Designing a minibinder against a DnaA N-terminal domain-containing protein

A tryptophan offers its broad ring from a helix of our target, in a site it shares with phenylalanines, a methionine and scattered charges. The target is a DnaA N-terminal domain-containing protein from Actinomycetota, possibly just one domain of it, and the binder has 90 residues. Every structure and outcome here comes from computation rather than experiment.

Target sequence: MGLDLLTLKAQWNDVLDCLERKDRIAWMAFFDARLASFDGTVLFLDYSDARKFGSSHEYQQARISHLTALKESMTEVLGENIEIQEIA

Starting binder: SSKEFEAILAEAKRDLSDYSERFLDQHGNFKSPRRARMHIFMMEKKFAQMRRYYFNLMKDRFSEERVQIVLDAVEASKENLLRQVYALMQ

Here is the predicted structure of the unmutated complex.
């Protein structure tokens, strides 16, 4: 049985903890993500809460710069390579 | 209007519940108490942002009493979450 969105949500705090150990700036950049959907290969992250309560530009460049650290943390915790896209 | 106020209060309660569920289990305890202190900066920032958002949304549309009801909900959620985190820093 493959990885699904429910499992990703259940383990997301572990992914974030792993990320924080690797790079606190990266952790700050991805902390506010909501997991919107997963198609089996790509996880789509939603930052509408960050846009609602703060600047839509906050940490956006850091997210681009630190995407590799997030992917490494996901591989380490989940055992699979997962692609990340941000929804608008 | 009273309908508009109720919608905003409900929206605030959903935002607060969604945020708290990132940290708390179904019993109201931290899922990861060992690392809870590492979230303090982001928690304080998020609650300040939510408070500012709802104050600005409401201040020119509703009475001070209604505004305060929503801000009190934000503060109560913040106090619940952060009090538990500070207790874990012993």

At the start, the binder's first helix pairs with target charges D32, R34 and K52, while its second covers target W27, M28, F31 and F53. Each step makes one or more swaps in the incumbent, the best binder so far, and is judged against it.

1. Is K45→E + K46→M an upgrade over the starting design? Yes, it is a predicted upgrade, and both swaps carry forward. These second-helix positions give up salt bridges to target E58 and D32, respectively, and the methionine only grazes D32. The binder shifts, bringing its Y19 against target D49 and F53. The new seating may repay the lost bridges, though neither swap can be credited alone.

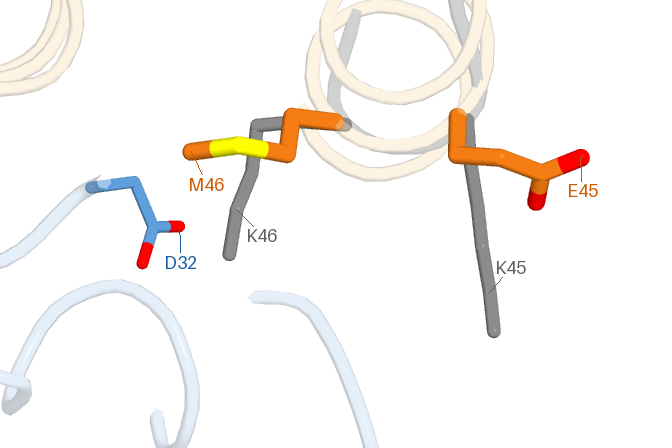
Binder K46→M + K45→E near target D32, with the old binder laid onto the new pose, old side chains in gray, new ones in orange and the target in blue. Dashes in these pictures mark polar contacts in a single prediction; the text follows the consensus of the predictions, so the two can differ.

2. Will the target be bound less tightly after E11→D + Y19→F + Q49→M? Yes, less tightly, by prediction. Binder positions 19 and 49 keep their partners, but position 11 loses its salt bridge to target K52. Aspartate's shorter reach may matter in this pose.

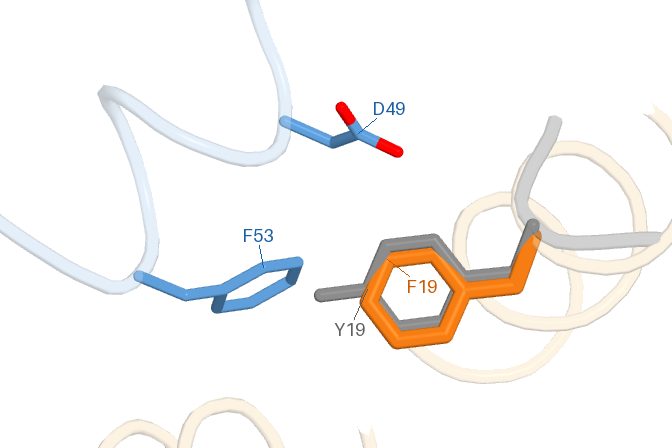
Binder Y19→F beside target D49 and F53.

3. Would dropping R35→H + M46→R from the panel mean missing a better binder? No, predicted binding declines. Binder R46 bridges to target D32, but position 35 lets go of target E20 and W27, and a shift parts binder D15 from target K52. The new bridge apparently fails to cover these losses.

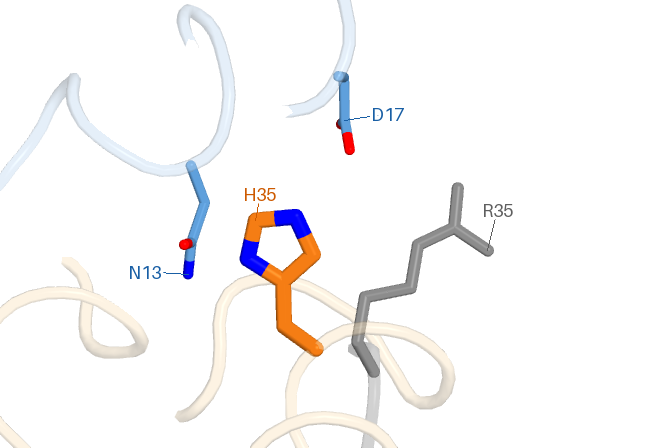
Binder R35→H near target N13 and D17, with the old binder laid onto the new pose.

4. Is the R22→V + F30→Y variant going to bind worse? Yes, it is predicted to be far worse. Binder R22 had paired with target D49 and hydrogen-bonded to the target backbone, while binder F30 only brushed target N13. Valine's side chain can do neither of arginine's jobs, a plausible cause, but the variant cannot be placed reliably enough to inspect.

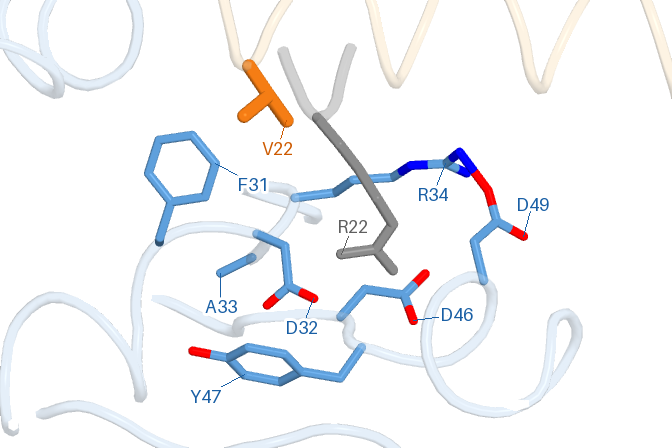
Binder R22→V with target residues including D32, R34, D46 and D49.

5. Is F23→K an upgrade over the incumbent? Yes, predicted binding improves, and this becomes the incumbent. A first-helix phenylalanine with no lasting partner becomes a lysine bridging to target D32. As the pose shifts, binder R22 also pairs with D32, and binder D25 and Q26 reach target K9. Positive charge here seems to suit this acidic loop.

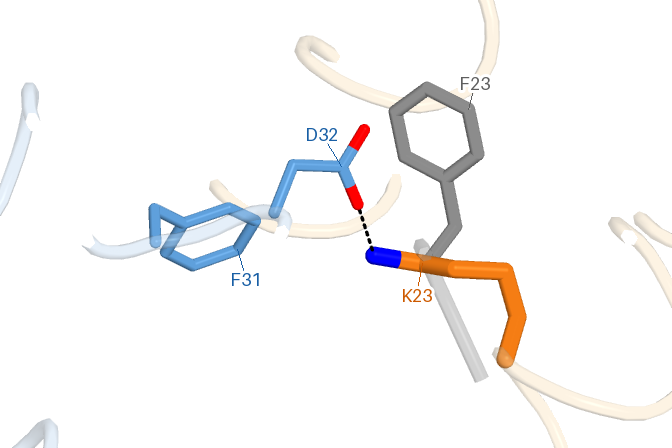
Binder F23→K beside target F31 and D32.

6. Will the target be held less tightly after K23→Y + M38→W + H39→Y? Yes, much less tightly in the prediction. The new rings all meet target F31, and the tryptophan also covers target W27 and M28. But the binder moves, and its positions 22 and 23 lose their bridges to target D32. Added aromatic contact appears a poor exchange for that pairing.

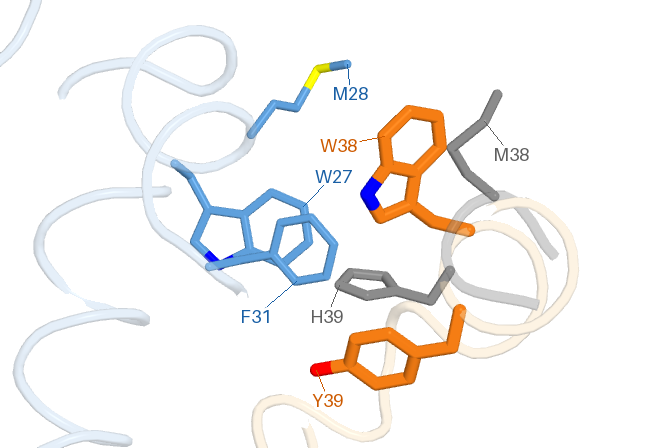
Binder M38→W + H39→Y near target W27, M28 and F31, with the old binder laid onto the new pose.

7. If we set aside Q26→V + Y53→L, do we miss a better binder? No, expected binding falls sharply. Valine touches target W12 but cannot make glutamine's hydrogen bonds to the target backbone at A33 and L35. Leucine keeps target F53 but loses K52. Either swap could be responsible.

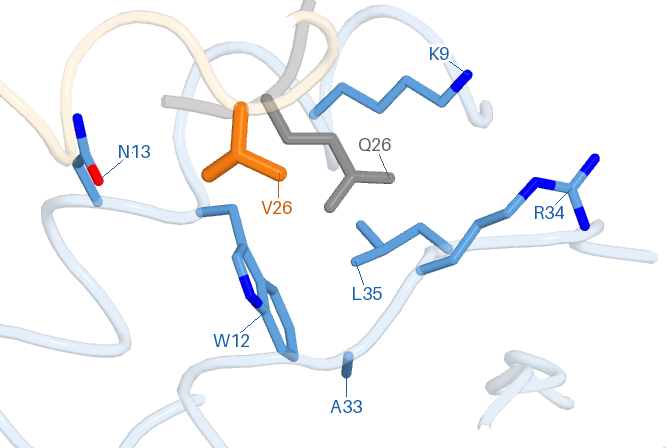
Binder Q26→V with target residues including K9, W12, A33 and L35.

8. Is R22→E + H27→Q + M38→L going to bind worse? Yes, far worse, as modelled. Binder position 22 loses its bridges to target D32 and D49, keeping only contact with target R34. Position 27 leaves target N13, while leucine stays on target W27. Reversing a charge beside aspartates is the likeliest trouble.

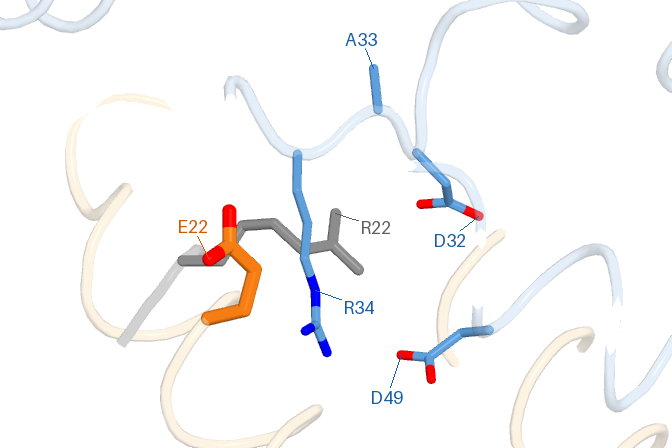
Binder R22→E among target D32, A33, R34 and D49.

9. Is E11→D + H27→D + Y53→F an upgrade? No, it is a large predicted downgrade. Binder positions 11 and 53 keep their partners, so aspartate can reach target K52 in this pose. Position 27 loses target N13, and binder Q26 slips from target A33 and L35. The end of the first helix may be unsettled, though no swap is isolated.

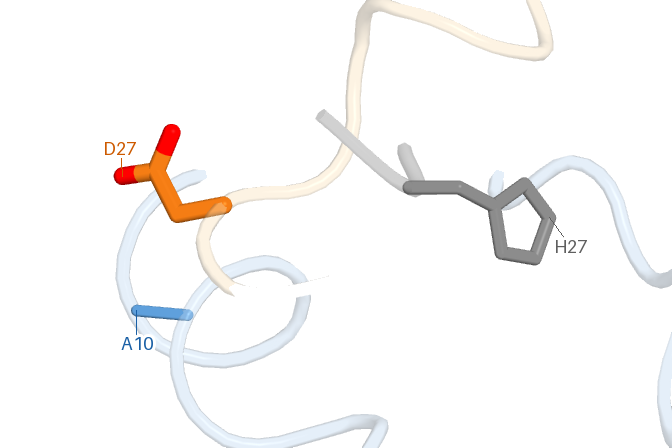
Binder H27→D near target A10, with the old binder laid onto the new pose.

10. Will the grip loosen after E11→M + N29→Q + Y53→N? Yes, the predicted grip is far looser. Binder E11 and Y53 had both engaged target K52, with the tyrosine also on target F53, and binder N29 had bonded to target N13. No trustworthy pose emerges, so we can only suspect the cost of removing a charge and a ring together.

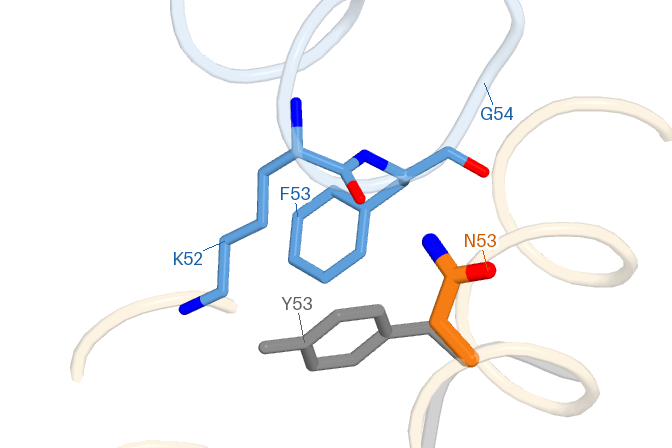
Binder Y53→N near target K52, F53 and G54, with the variant laid onto the earlier pose.

11. Would leaving out R22→S cost us a better binder? No, computed binding drops steeply. Serine still touches target R34, but the bridges to target D32 and D49 and the backbone hydrogen bonds vanish, and the pose shifts. This lone swap shows that the arginine matters, probably for both its reach and its charge.

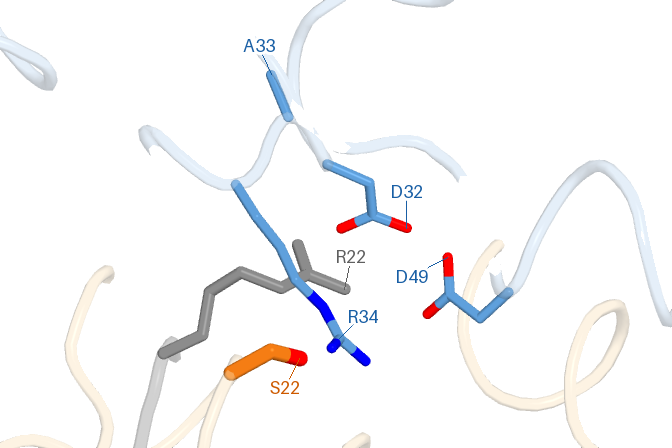
Binder R22→S among target D32, A33, R34 and D49.

12. Is the A73→L + R83→K variant going to bind worse? Yes, that is the prediction. Both positions lie on the binder's third helix, without lasting target contact before or after. Binder R22 and Q26 lose some contacts, but nothing at the swapped positions explains why.

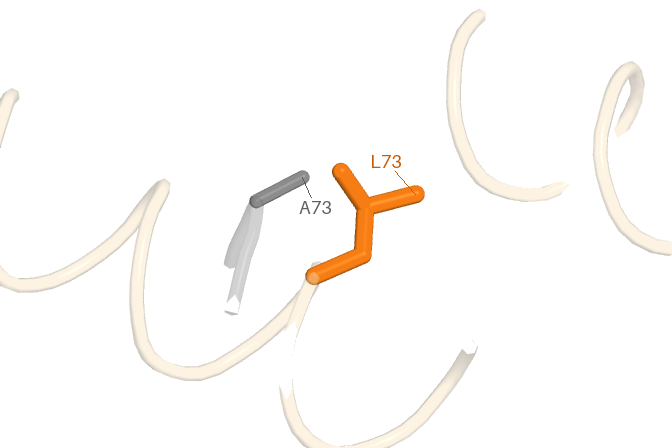
Binder A73→L, with no target residue near enough to draw.

13. Does K23→F + R35→M + M46→K upgrade the incumbent? No, it is a large downgrade in modelled binding. Binder positions 23 and 35 trade bridges to target D32 and D17 for nonpolar contact, including target F31 and W27, and the pose moves. Binder K46 picks up D32, which suggests that where a bridge comes from matters.

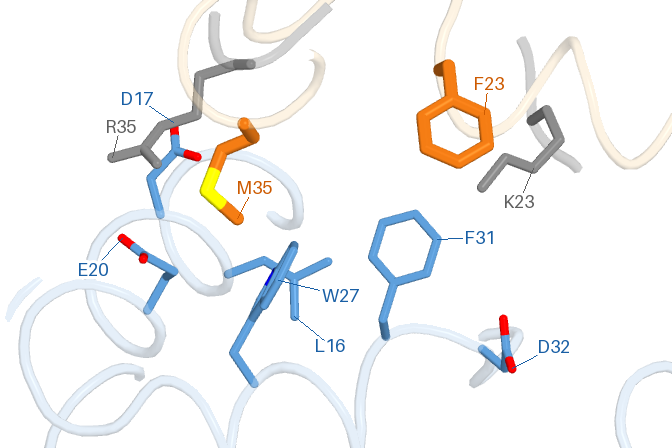
Binder R35→M + K23→F with target residues including D17, W27, F31 and D32.

14. Will the target be bound less tightly after H27→F + A36→M + M38→L? No, more tightly, by prediction, and all three swaps join the incumbent. Binder F27 gives up histidine's bonds to target N13, binder M36 has no lasting partner, and binder L38 stays on target W27. Meanwhile binder Q26 takes over N13, and binder N29 bonds to the backbone of target K9. The benefit may be indirect, and no single swap can claim it.

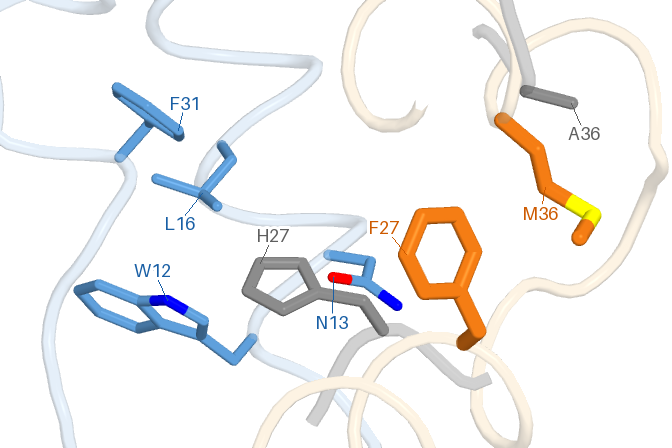
Binder H27→F + A36→M near target W12, N13, L16 and F31.

15. Would dropping L38→M + M46→K mean missing a better binder? No, predicted binding declines greatly. Binder position 38 still meets target W27, but position 46 leaves target D49 and F53 to bridge with D32, and binder R22 sits less snugly there. The lysine may compete for an aspartate that is already well served.

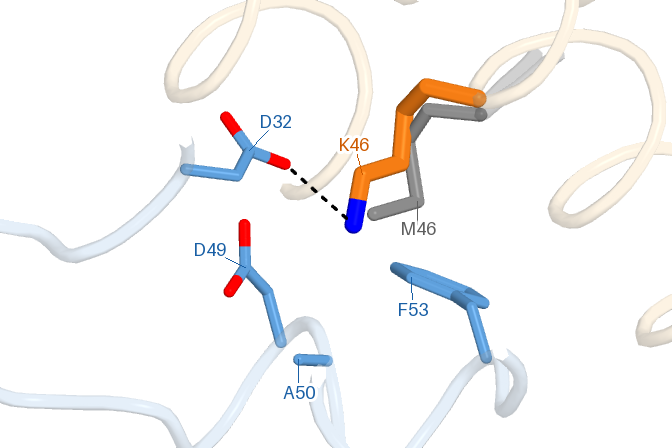
Binder M46→K among target D32, D49, A50 and F53.

16. Is R22→K + H39→Q going to bind worse? Yes, it is expected to. Lysine preserves the bridges to target D32 and D49, perhaps why the setback is milder than with other replacements of binder R22. Position 39 moves from target W27 to F31, and binder M42 also loses W27, so the blame may be shared.

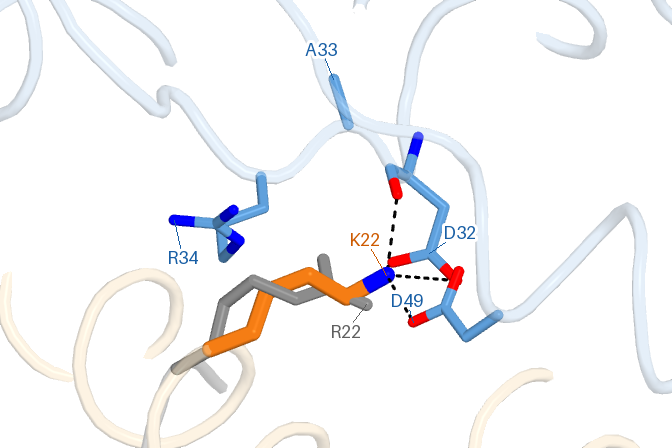
Binder R22→K among target D32, A33, R34 and D49.

17. Is Y19→E + R35→N an upgrade? No, the computed downgrade is large. Where tyrosine only skimmed target D32 and D49, glutamate brings a like charge close. Asparagine hydrogen-bonds to target D17 but forfeits arginine's bridges to D17 and E20. Both swaps seem ill matched to these acidic patches.

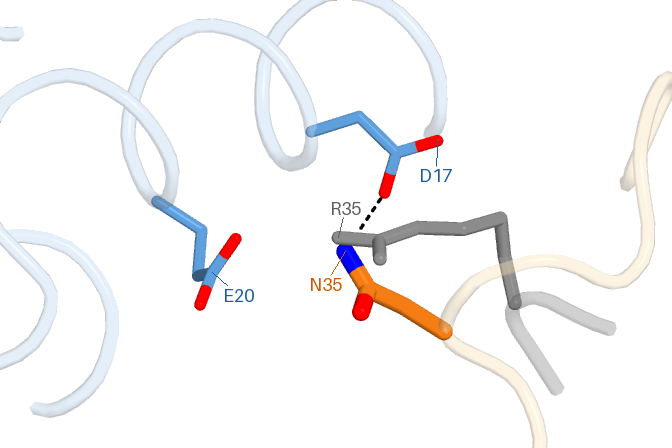
Binder R35→N beside target D17 and E20.

18. Will the target be held less tightly after R22→M + Q26→S + Q49→M? Yes, far less tightly, as modelled. Binder M22 retains only target R34, and the short serine loses glutamine's bonds to target N13, while position 49 stays on target F53. The missing polar contacts are the probable cause.

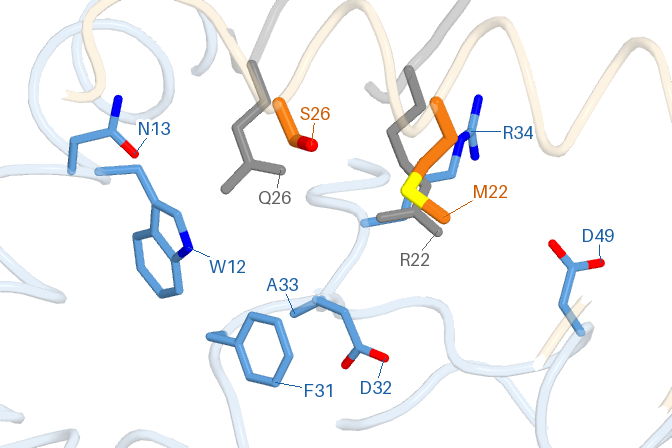
Binder R22→M + Q26→S with target residues including N13, D32, R34 and D49.

19. If we pass over N29→G + L38→M, do we miss a better binder? No, predicted binding is much weaker. Glycine loses the bond to target K9's backbone and scarcely reaches target A10. Position 38 keeps target W27, but binder M42 comes away from target W27 and M28. Either disturbance could account for the decline.

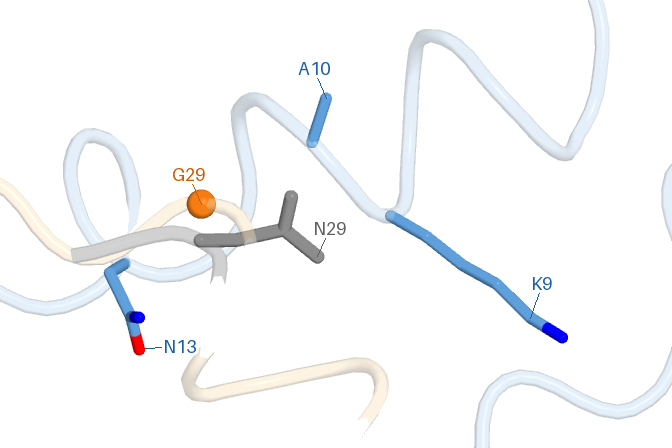
Binder N29→G near target K9, A10 and N13.

The best design overall is the incumbent from step 14, carrying F23→K + H27→F + A36→M + M38→L + K45→E + K46→M. It is predicted to bind far better than the start, with a confidently modelled interface.

Final binder: SSKEFEAILAEAKRDLSDYSERKLDQFGNFKSPRRMRLHIFMMEEMFAQMRRYYFNLMKDRFSEERVQIVLDAVEASKENLLRQVYALMQ

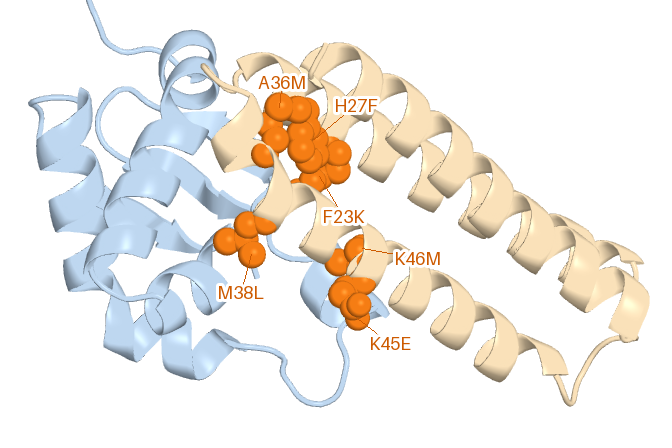
The final complex, with the target in pale blue, the binder in pale orange and side chains that differ from the start as orange spheres.

So what does this target want? The predictions favor positive charge delivered from the binder's first helix: arginine at 22 for target D32, D49 and the nearby backbone, and lysine at 23 for D32. These preferences have the support of single swaps, while the rest are inferred from grouped swaps and contacts. Binder R35 suits target D17 and E20, binder K31 pairs with target D14, and binder E11 and D15 answer target K52. The amide-bearing binder residues Q26 and N29 supply hydrogen bonds to target N13 and K9.

For the nonpolar surface, the predictions favor binder L38, H39 and M42 around target W27, with M42 extending to target M28 and F31, and binder M46, M50, Y53 and Y54 around target F53. They disfavor designs that replace binder R22 or R35, put an acid at 19 or a positive charge at 46, shrink 26 or 29, or trade the lysine at 23 for an aromatic ring.